# Binding an acidic patch on a bacterial nucleotidyl transferase domain

The site on this bacterial polymerase nucleotidyl transferase domain-containing protein posed a mixed chemical problem. Clustered aspartates lay near aromatic side chains and arginines, so a binder had to cover greasy surface while accommodating charges of both signs.

Target: MRRSKLQESILSMVEMKRIEALGRQIADRFRPERIILFGSYANGQPTEDSDVDLLVILPFEGYPFRVASAILSATNPDFAVDVLARTPEQIEQRLALGNDFIQEILEQGKVLHEATNAGMGK

Starting helical minibinder: HHFDLLEEFKELMIFFLEIVESGEPSEKTISSLFNAIATYVFNRAEEMDDDDDSGEKEEVYRRLDNFEVLKMFFKHSGDSEKALRKFERFLQ

Predicted starting complex, target first:
Amino acid sequence: MRRSKLQESILSMVEMKRIEALGRQIADRFRPERIILFGSYANGQPTEDSDVDLLVILPFEGYPFRVASAILSATNPDFAVDVLARTPEQIEQRLALGNDFIQEILEQGKVLHEATNAGMGK
Amino acid sequence: HHFDLLEEFKELMIFFLEIVESGEPSEKTISSLFNAIATYVFNRAEEMDDDDDSGEKEEVYRRLDNFEVLKMFFKHSGDSEKALRKFERFLQ
């Protein structure tokens, strides 16, 4: 009974359920507006050397690098994760400049978490 | 003359570029090299005097933010020449 090479390749990667569990940990601890999975794990071509790439959009003061470090320290994942932390205002500023990278994440990424939109009425 | 950390950061970024260009490094390698450089520079900036009115500390932090964006271009861009052009603008 041998699995296909495709099945074995899928089983050697970080499982989506573990990525989703990490998303819930971040959501519970930091209450972001949104968490978006991007990069190889969102676009279907990860390797053993690929990071799990997360854009975490949340209000904060201070430096994004320190916020990303705090998120990783608090959740302590046992697989490779790269966190990009940005405020909603920083996202809007980058989109207004026509930054292809941020726009691409928002268009092609997989939303793992999204807070309720308080300003949408009802 | 008083910008030793800024000059050191520039040298570390050139080293980062040399590593990234010299082969086809994995995403983990790019992320690890970025984290090592960024953590070192950030910790050095944290040691700088808060009373410094030259703006050096703030400029270091601003450059760290730009370096984070540059790292993402190298990790996810299939076009290394496009990433190099953005890197050159950052160095100016």
């Amino acid at each position: 009974m041998r699995r296909s090479k495709l099945q074995e390749s899928i089983l050697s990667m970080v499982e989506m359920k573990r990525i989703e569990a990490l998303g819930r940990q971040i959501a519970d601890r930091f209450r972001p507006e949104r968490i978006i999975l991007f990069g190889s794990y969102a676009n279907g071509q990860p390797t053993e050397d690929s990071d799990v790439d997360l854009l975490v959009i949340l209000p904060f003061e201070g430096y994004p690098f320190r916020v990303a470090s705090a998120i990783l320290s608090a959740t302590n994942p046992d697989f490779a994760v790269d966190v990009l932390a940005r405020t909603p205002e920083q996202i809007e500023q980058r989109l207004a400049l026509g930054n292809d990278f941020i726009q691409e994440i928002l268009e092609q990424g997989k939303v793992l978490h999204e807070a309720t939109n308080a300003g949408m009425g009802k | 003359h008083h910008f030793d950390l800024l000059e050191e950061f520039k040298e570390l970024m050139i080293f980062f570029l040399e590593i990234v260009e010299s082969g086809e490094p994995s995403e983990k390698t790019i992320s690890s090299l970025f984290n090592a450089i960024a953590t070192y520079v950030f910790n050095r900036a944290e040691e700088m005097d808060d009373d410094d009115d030259s703006g050096e500390k703030e400029e270091v932090y601003r450059r760290l933010d730009n370096f984070e964006v540059l790292k993402m271009f190298f990790k996810h861009s299939g076009d290394s020449e496009k990433a190099l052009r953005k890197f050159e603008r950052f160095l100016q």

All structures and binding changes here were predicted by a computational model, and none was observed experimentally. Each candidate was built on the baseline, the best design up to that point, and compared with it.

## E27R and E46N

Binder Glu27 lay against target Ser50 and hydrogen-bonded to the Asp51 backbone, close to the like charges of Asp51 and Asp53. Binder Glu46 formed a salt bridge with target Arg66. The candidate was less likely to bind, by the model, and was dropped. No reliable pose emerged, leaving no contacts to explain the result or to separate the substitutions.

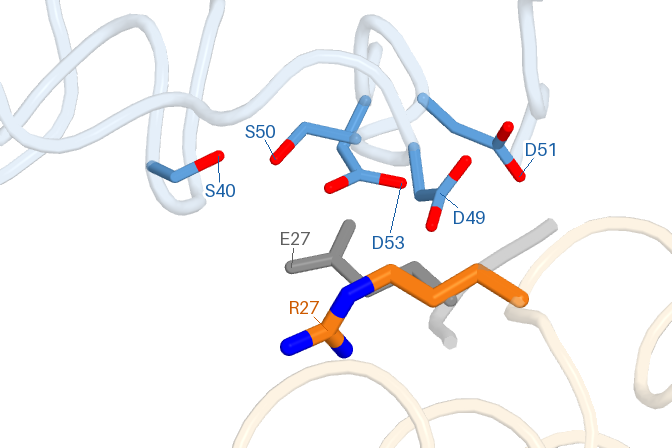
E27R, with the old side chain in gray, the new one in orange, and target residues including Ser50, Asp51 and Asp53 in blue. Throughout, dashed lines are the polar contacts of just the one model drawn; the text counts only contacts that most of the models share.

## K75R and H76K

Binder Lys75 formed salt bridges with target Asp51, Asp53 and Asp82. Its neighbor His76 touched target Phe38, Gly39 and Phe101 and hydrogen-bonded to Asp53. Computed binding went down, and the starting design remained the baseline. This complex could not be placed with confidence either. Extra positive charge beside the aspartates was apparently not enough.

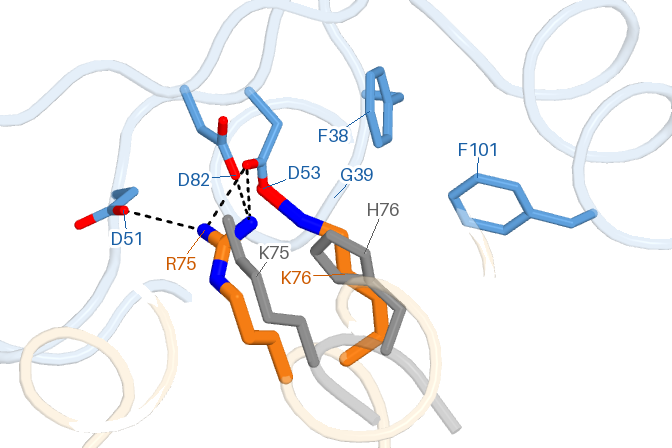
K75R and H76K with target Phe38, Asp51, Asp53, Asp82 and Phe101.

## F73L and H76Q

Binder Phe73 rested on target Phe101, while His76 sat among target Phe38, Gly39, Asp53 and Phe101. The calculation strongly favored this pair, which became the baseline.

Leu73 kept the Phe101 contact, Gln76 only grazed target Glu104, and the pose shifted. Binder Glu27 gained a hydrogen bond to target Ser50 and moved away from Asp53, while binder Glu58 and Tyr61 reached target Tyr63 and Arg66, respectively. Some contacts with target Glu48 and Asp49 were lost. Removing the rings may have let the helices settle better, though neither substitution could be credited alone.

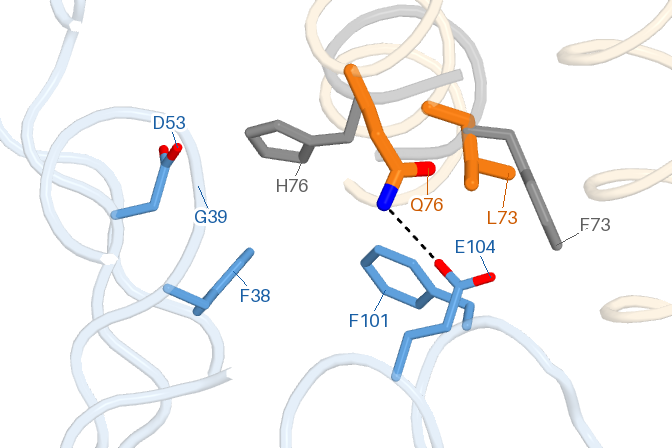
F73L and H76Q with target Phe38, Asp53, Phe101 and Glu104.

## F90I

In the new baseline, binder Phe90, on the fourth helix, lay against target Arg94, with a backbone hydrogen bond between them. Isoleucine was predicted to be damaging and was not kept. The hydrogen bond survived, but the side chain now touched target Phe101 instead. A flat ring probably covered the arginine better than a branched aliphatic group could.

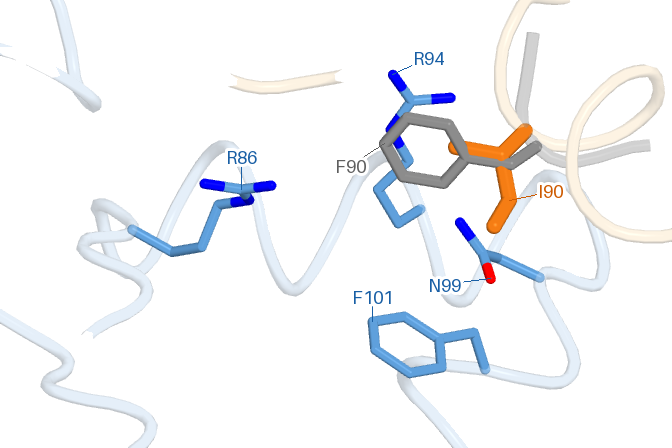
F90I with target Arg86, Arg94, Asn99 and Phe101.

## E46D

This substitution shortened binder Glu46, the second helix's salt-bridge partner for target Arg66. The calculation disfavored it, so glutamate stayed. Asp46 still made the bridge, but binder Glu58 left target Tyr63, binder Tyr61 left Arg66, and binder Glu27 approached the like-charged target Asp53. Holding the bridge with a shorter arm may have pulled the binder out of position.

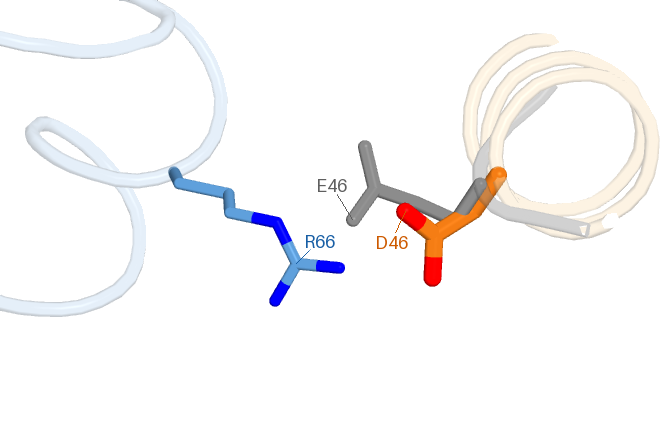
E46D with target Arg66, the old binder overlaid on the new pose.

## K71Y and F90L

Binder Lys71 paired with target Asp82, and binder Phe90 covered target Arg94. Computed binding fell sharply, and the baseline held. Tyr71 touched and hydrogen-bonded to Asp82, whereas Leu90 scarcely reached Arg94. Binder Met72 also lost target Phe38. A neutral hydroxyl was plausibly a poor replacement for a positive charge here, but either substitution could have contributed.

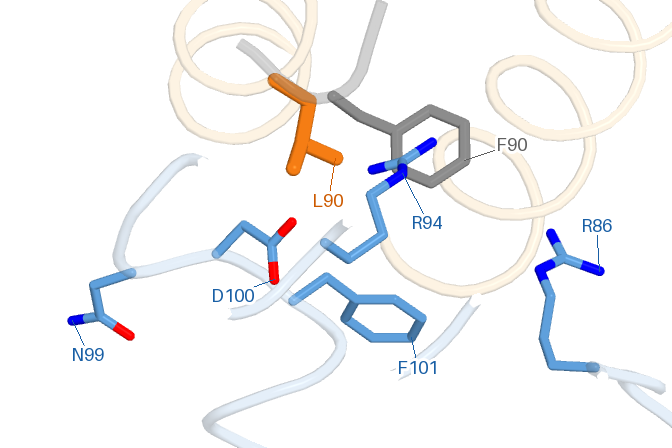
F90L with target Arg86, Arg94, Asn99, Asp100 and Phe101.

## E27K and F90L

Binder Glu27 touched target Asp49 and hydrogen-bonded to Ser50, while binder Phe90 lay on target Arg94. By the model, this candidate was much less likely to bind, and it was discarded. Lys27 found no stable partner despite the nearby acids, and binder Ser31 lost its hydrogen bond to target Asp51. Leu90 kept the backbone bond but lay against target Asn99 and Phe101. Disruption at either site could have explained the decline.

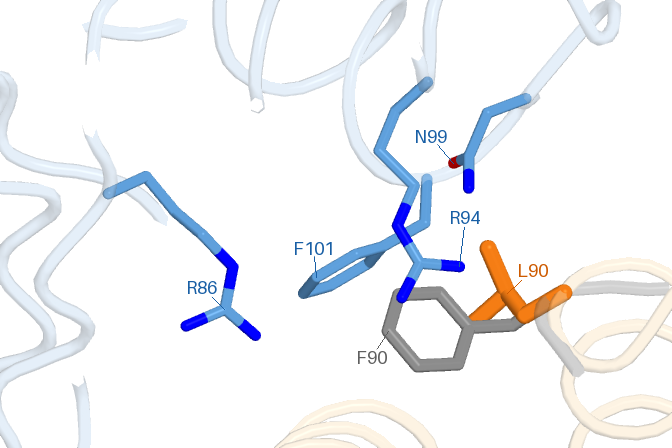
F90L with target Arg86, Arg94, Asn99 and Phe101.

## K75Y

Binder Lys75 reached from the third helix to form salt bridges with target Asp51, Asp53 and Asp82. Tyrosine was disfavored by the calculation, and lysine was retained. Tyr75 merely rested against Asp51. Although binder Lys71 picked up a bridge to that residue, the acidic cluster was probably left with too little countercharge.

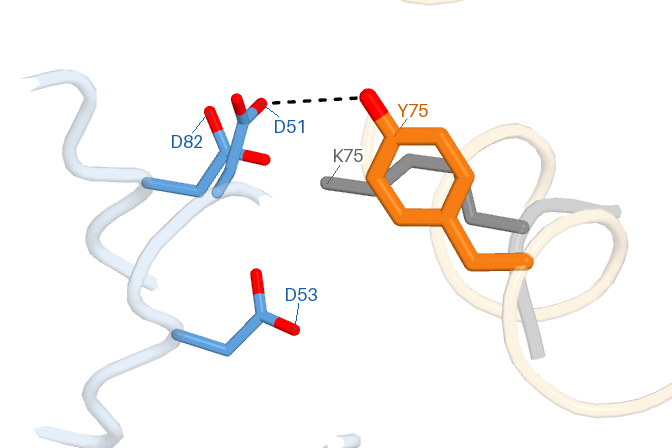
K75Y with target Asp51, Asp53 and Asp82.

## K71L

Here binder Lys71, which bridged to target Asp82, was replaced alone. The substitution was predicted to be severely damaging and was not carried forward. Leu71 hardly touched Asp82, and the bridge from binder Asp65 to target Arg86 also disappeared. Together with the tyrosine candidate, this suggested that position 71 needed positive charge.

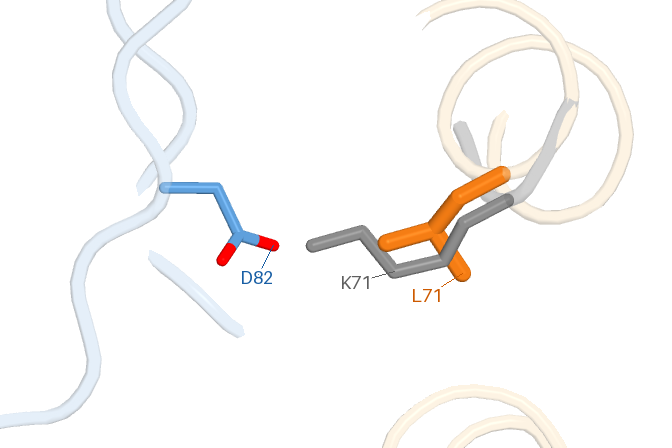
K71L with target Asp82.

## E46Y and L73V

Binder Glu46 paired with target Arg66, and binder Leu73 touched target Phe101. Computed binding dropped steeply, leaving the baseline unchanged. Val73 still reached Phe101, but Tyr46 made no lasting contact, and binder Glu27 lost its hydrogen bond to target Ser50. The missing salt bridge was a likely contributor, although valine's smaller size and weaker helix preference could also have mattered.

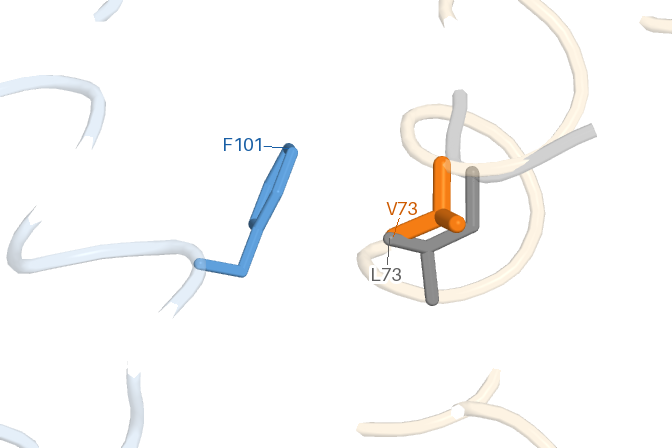
L73V with target Phe101.

## E58R and F90L

Binder Glu58 lay against target Tyr63, and binder Phe90 against target Arg94. The calculation heavily disfavored the pair, which was set aside. Arg58 only brushed Tyr63, and Leu90 gave up both packing and hydrogen bonding with Arg94 for a contact with target Asn99. Every F90L candidate so far had fared much worse, casting suspicion on leucine without isolating its effect.

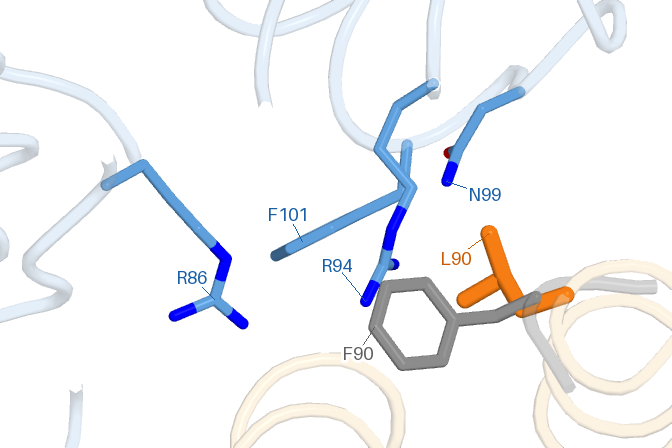
F90L with target Arg86, Arg94, Asn99 and Phe101.

## R89Y

Binder Arg89, on the fourth helix, formed a salt bridge with target Asp100. With tyrosine there, the design was less likely to bind, by the model, so arginine stayed. Tyr89 had no steady partner, and more distant contacts with target Ser50, Tyr63 and Arg66 rearranged. The cost could have come from that disturbance or from the lost bridge.

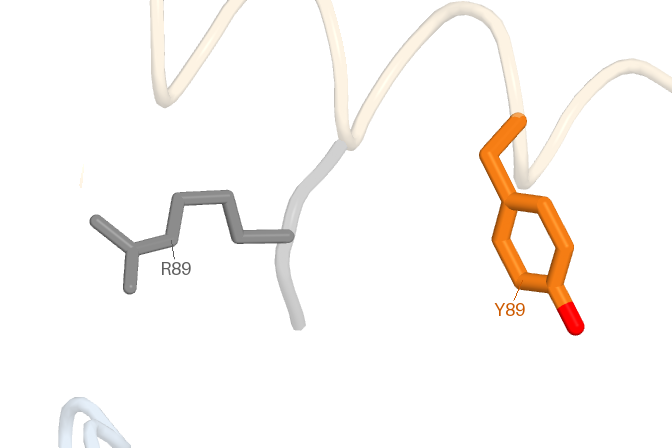
R89Y, with the old binder overlaid on the new pose and no target residue near enough to draw.

## E46L

Leucine replaced binder Glu46, the partner of target Arg66. Computed binding declined, and the substitution was dropped. Leu46 did not engage the target, and binder Tyr61 also lost Arg66. Alongside the aspartate result, this implied that the position needed both negative charge and glutamate's reach.

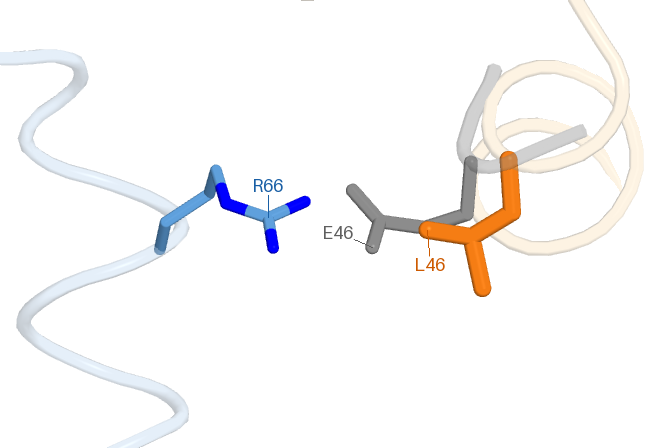
E46L with target Arg66.

## E27Q and R89Q

Binder Glu27 touched target Asp49 and hydrogen-bonded to Ser50, while binder Arg89 bridged to target Asp100. The pair was predicted to be tolerated, with essentially no change, and the baseline stood. Gln27 kept only the Asp49 contact, and Gln89 had no consistent partner. Unless the substitutions offset each other, neither lost interaction was essential, so the missing bridge alone probably did not explain R89Y.

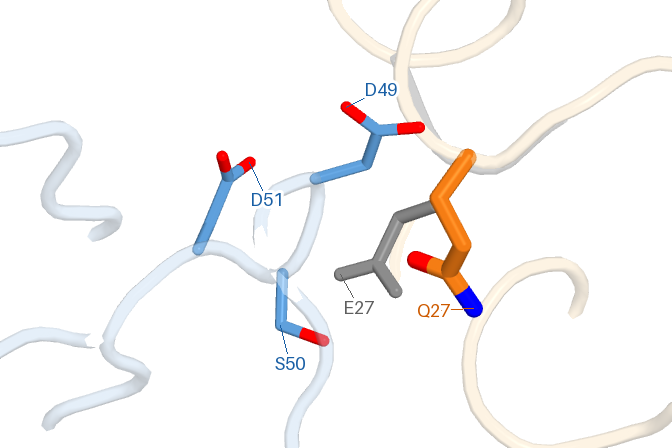
E27Q with target Asp49, Ser50 and Asp51.

## E68H

Binder Glu68, on the third helix, touched target Phe65 and sat near the negatively charged Asp82. Histidine was predicted to be highly advantageous, and this candidate became the baseline.

His68 lay against target Phe65, Asp82 and Leu84 and hydrogen-bonded to Asp82. Elsewhere, binder Phe34 reached target Phe65, binder Asp50 bridged to target Arg66, and binder Lys57 met target Tyr63, while binder Tyr61 left Arg66. The imidazole probably suited this boundary between acidic and greasy surface, replacing repulsion with a hydrogen bond while offering a ring for packing.

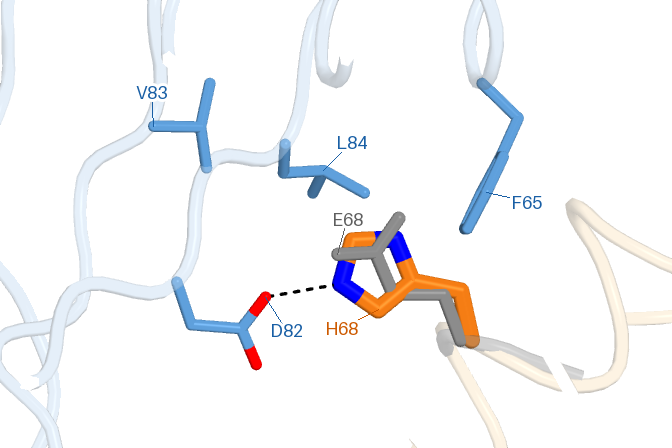
E68H with target Phe65, Asp82, Val83 and Leu84.

## F42L

Binder Phe42, on the second helix, spanned target Phe65, Arg66 and Ser69. Leucine was disfavored by the calculation and was not adopted. It made only glancing contact with Phe65, and the recently gained contacts of binder Asp50 and Lys57 vanished. The smaller side chain seemed unable to cover this stretch of target helix.

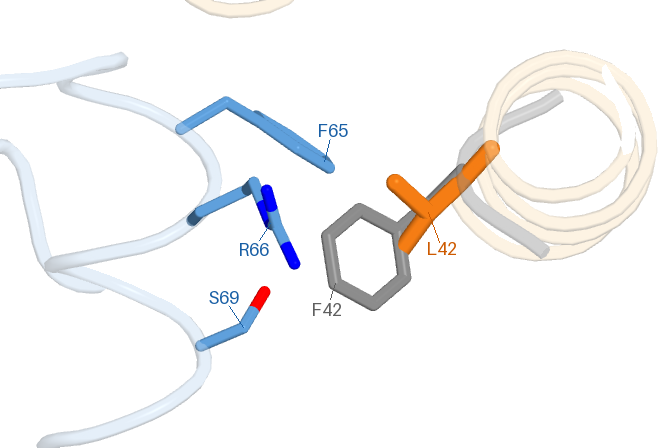
F42L with target Phe65, Arg66 and Ser69.

## The resulting design

The best design carried E68H, F73L and H76Q. The calculation strongly favored it over the start and modelled its interface with confidence.

Final sequence: HHFDLLEEFKELMIFFLEIVESGEPSEKTISSLFNAIATYVFNRAEEMDDDDDSGEKEEVYRRLDNFHVLKMLFKQSGDSEKALRKFERFLQ

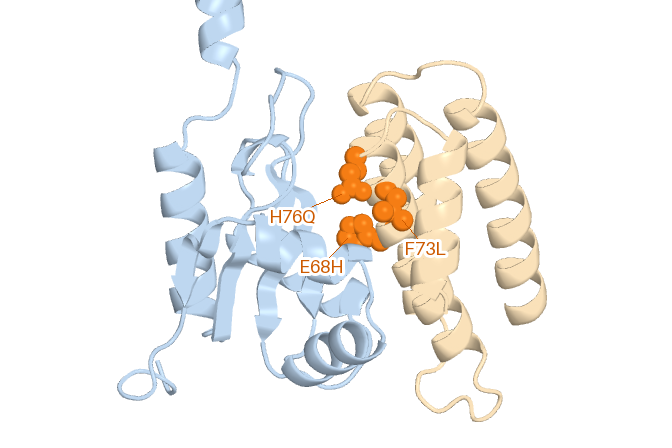
The final complex, with the target in pale blue, the binder in pale orange and the side chains that differ from the start as orange spheres.

## What the target wanted

The predictions favored lysines at binder positions 71 and 75, facing target Asp51, Asp53 and Asp82. Beside them, position 68 was better served by histidine, a hydrogen-bonding ring, than by an acid. Binder Met72 and Leu73 supplied hydrophobic contact with target Phe101, although methionine was never varied and leucine's advantage was seen only together with Gln76.

Farther out, the predictions favored phenylalanine at binder position 42 against target Phe65 and Arg66, phenylalanine at 90 against target Arg94, and full-length glutamate at 46 for Arg66. Binder positions 27 and 89 accepted glutamine when changed together.

The calculations argued against uncharged replacements for those lysines, aliphatic replacements for those phenylalanines, shortening or neutralizing binder Glu46, and tyrosine at 89. Added positive charge at 27, 58 or 76 appeared only in disfavored pairs, so even this acidic site seemed to reward well-placed charge rather than simply more of it.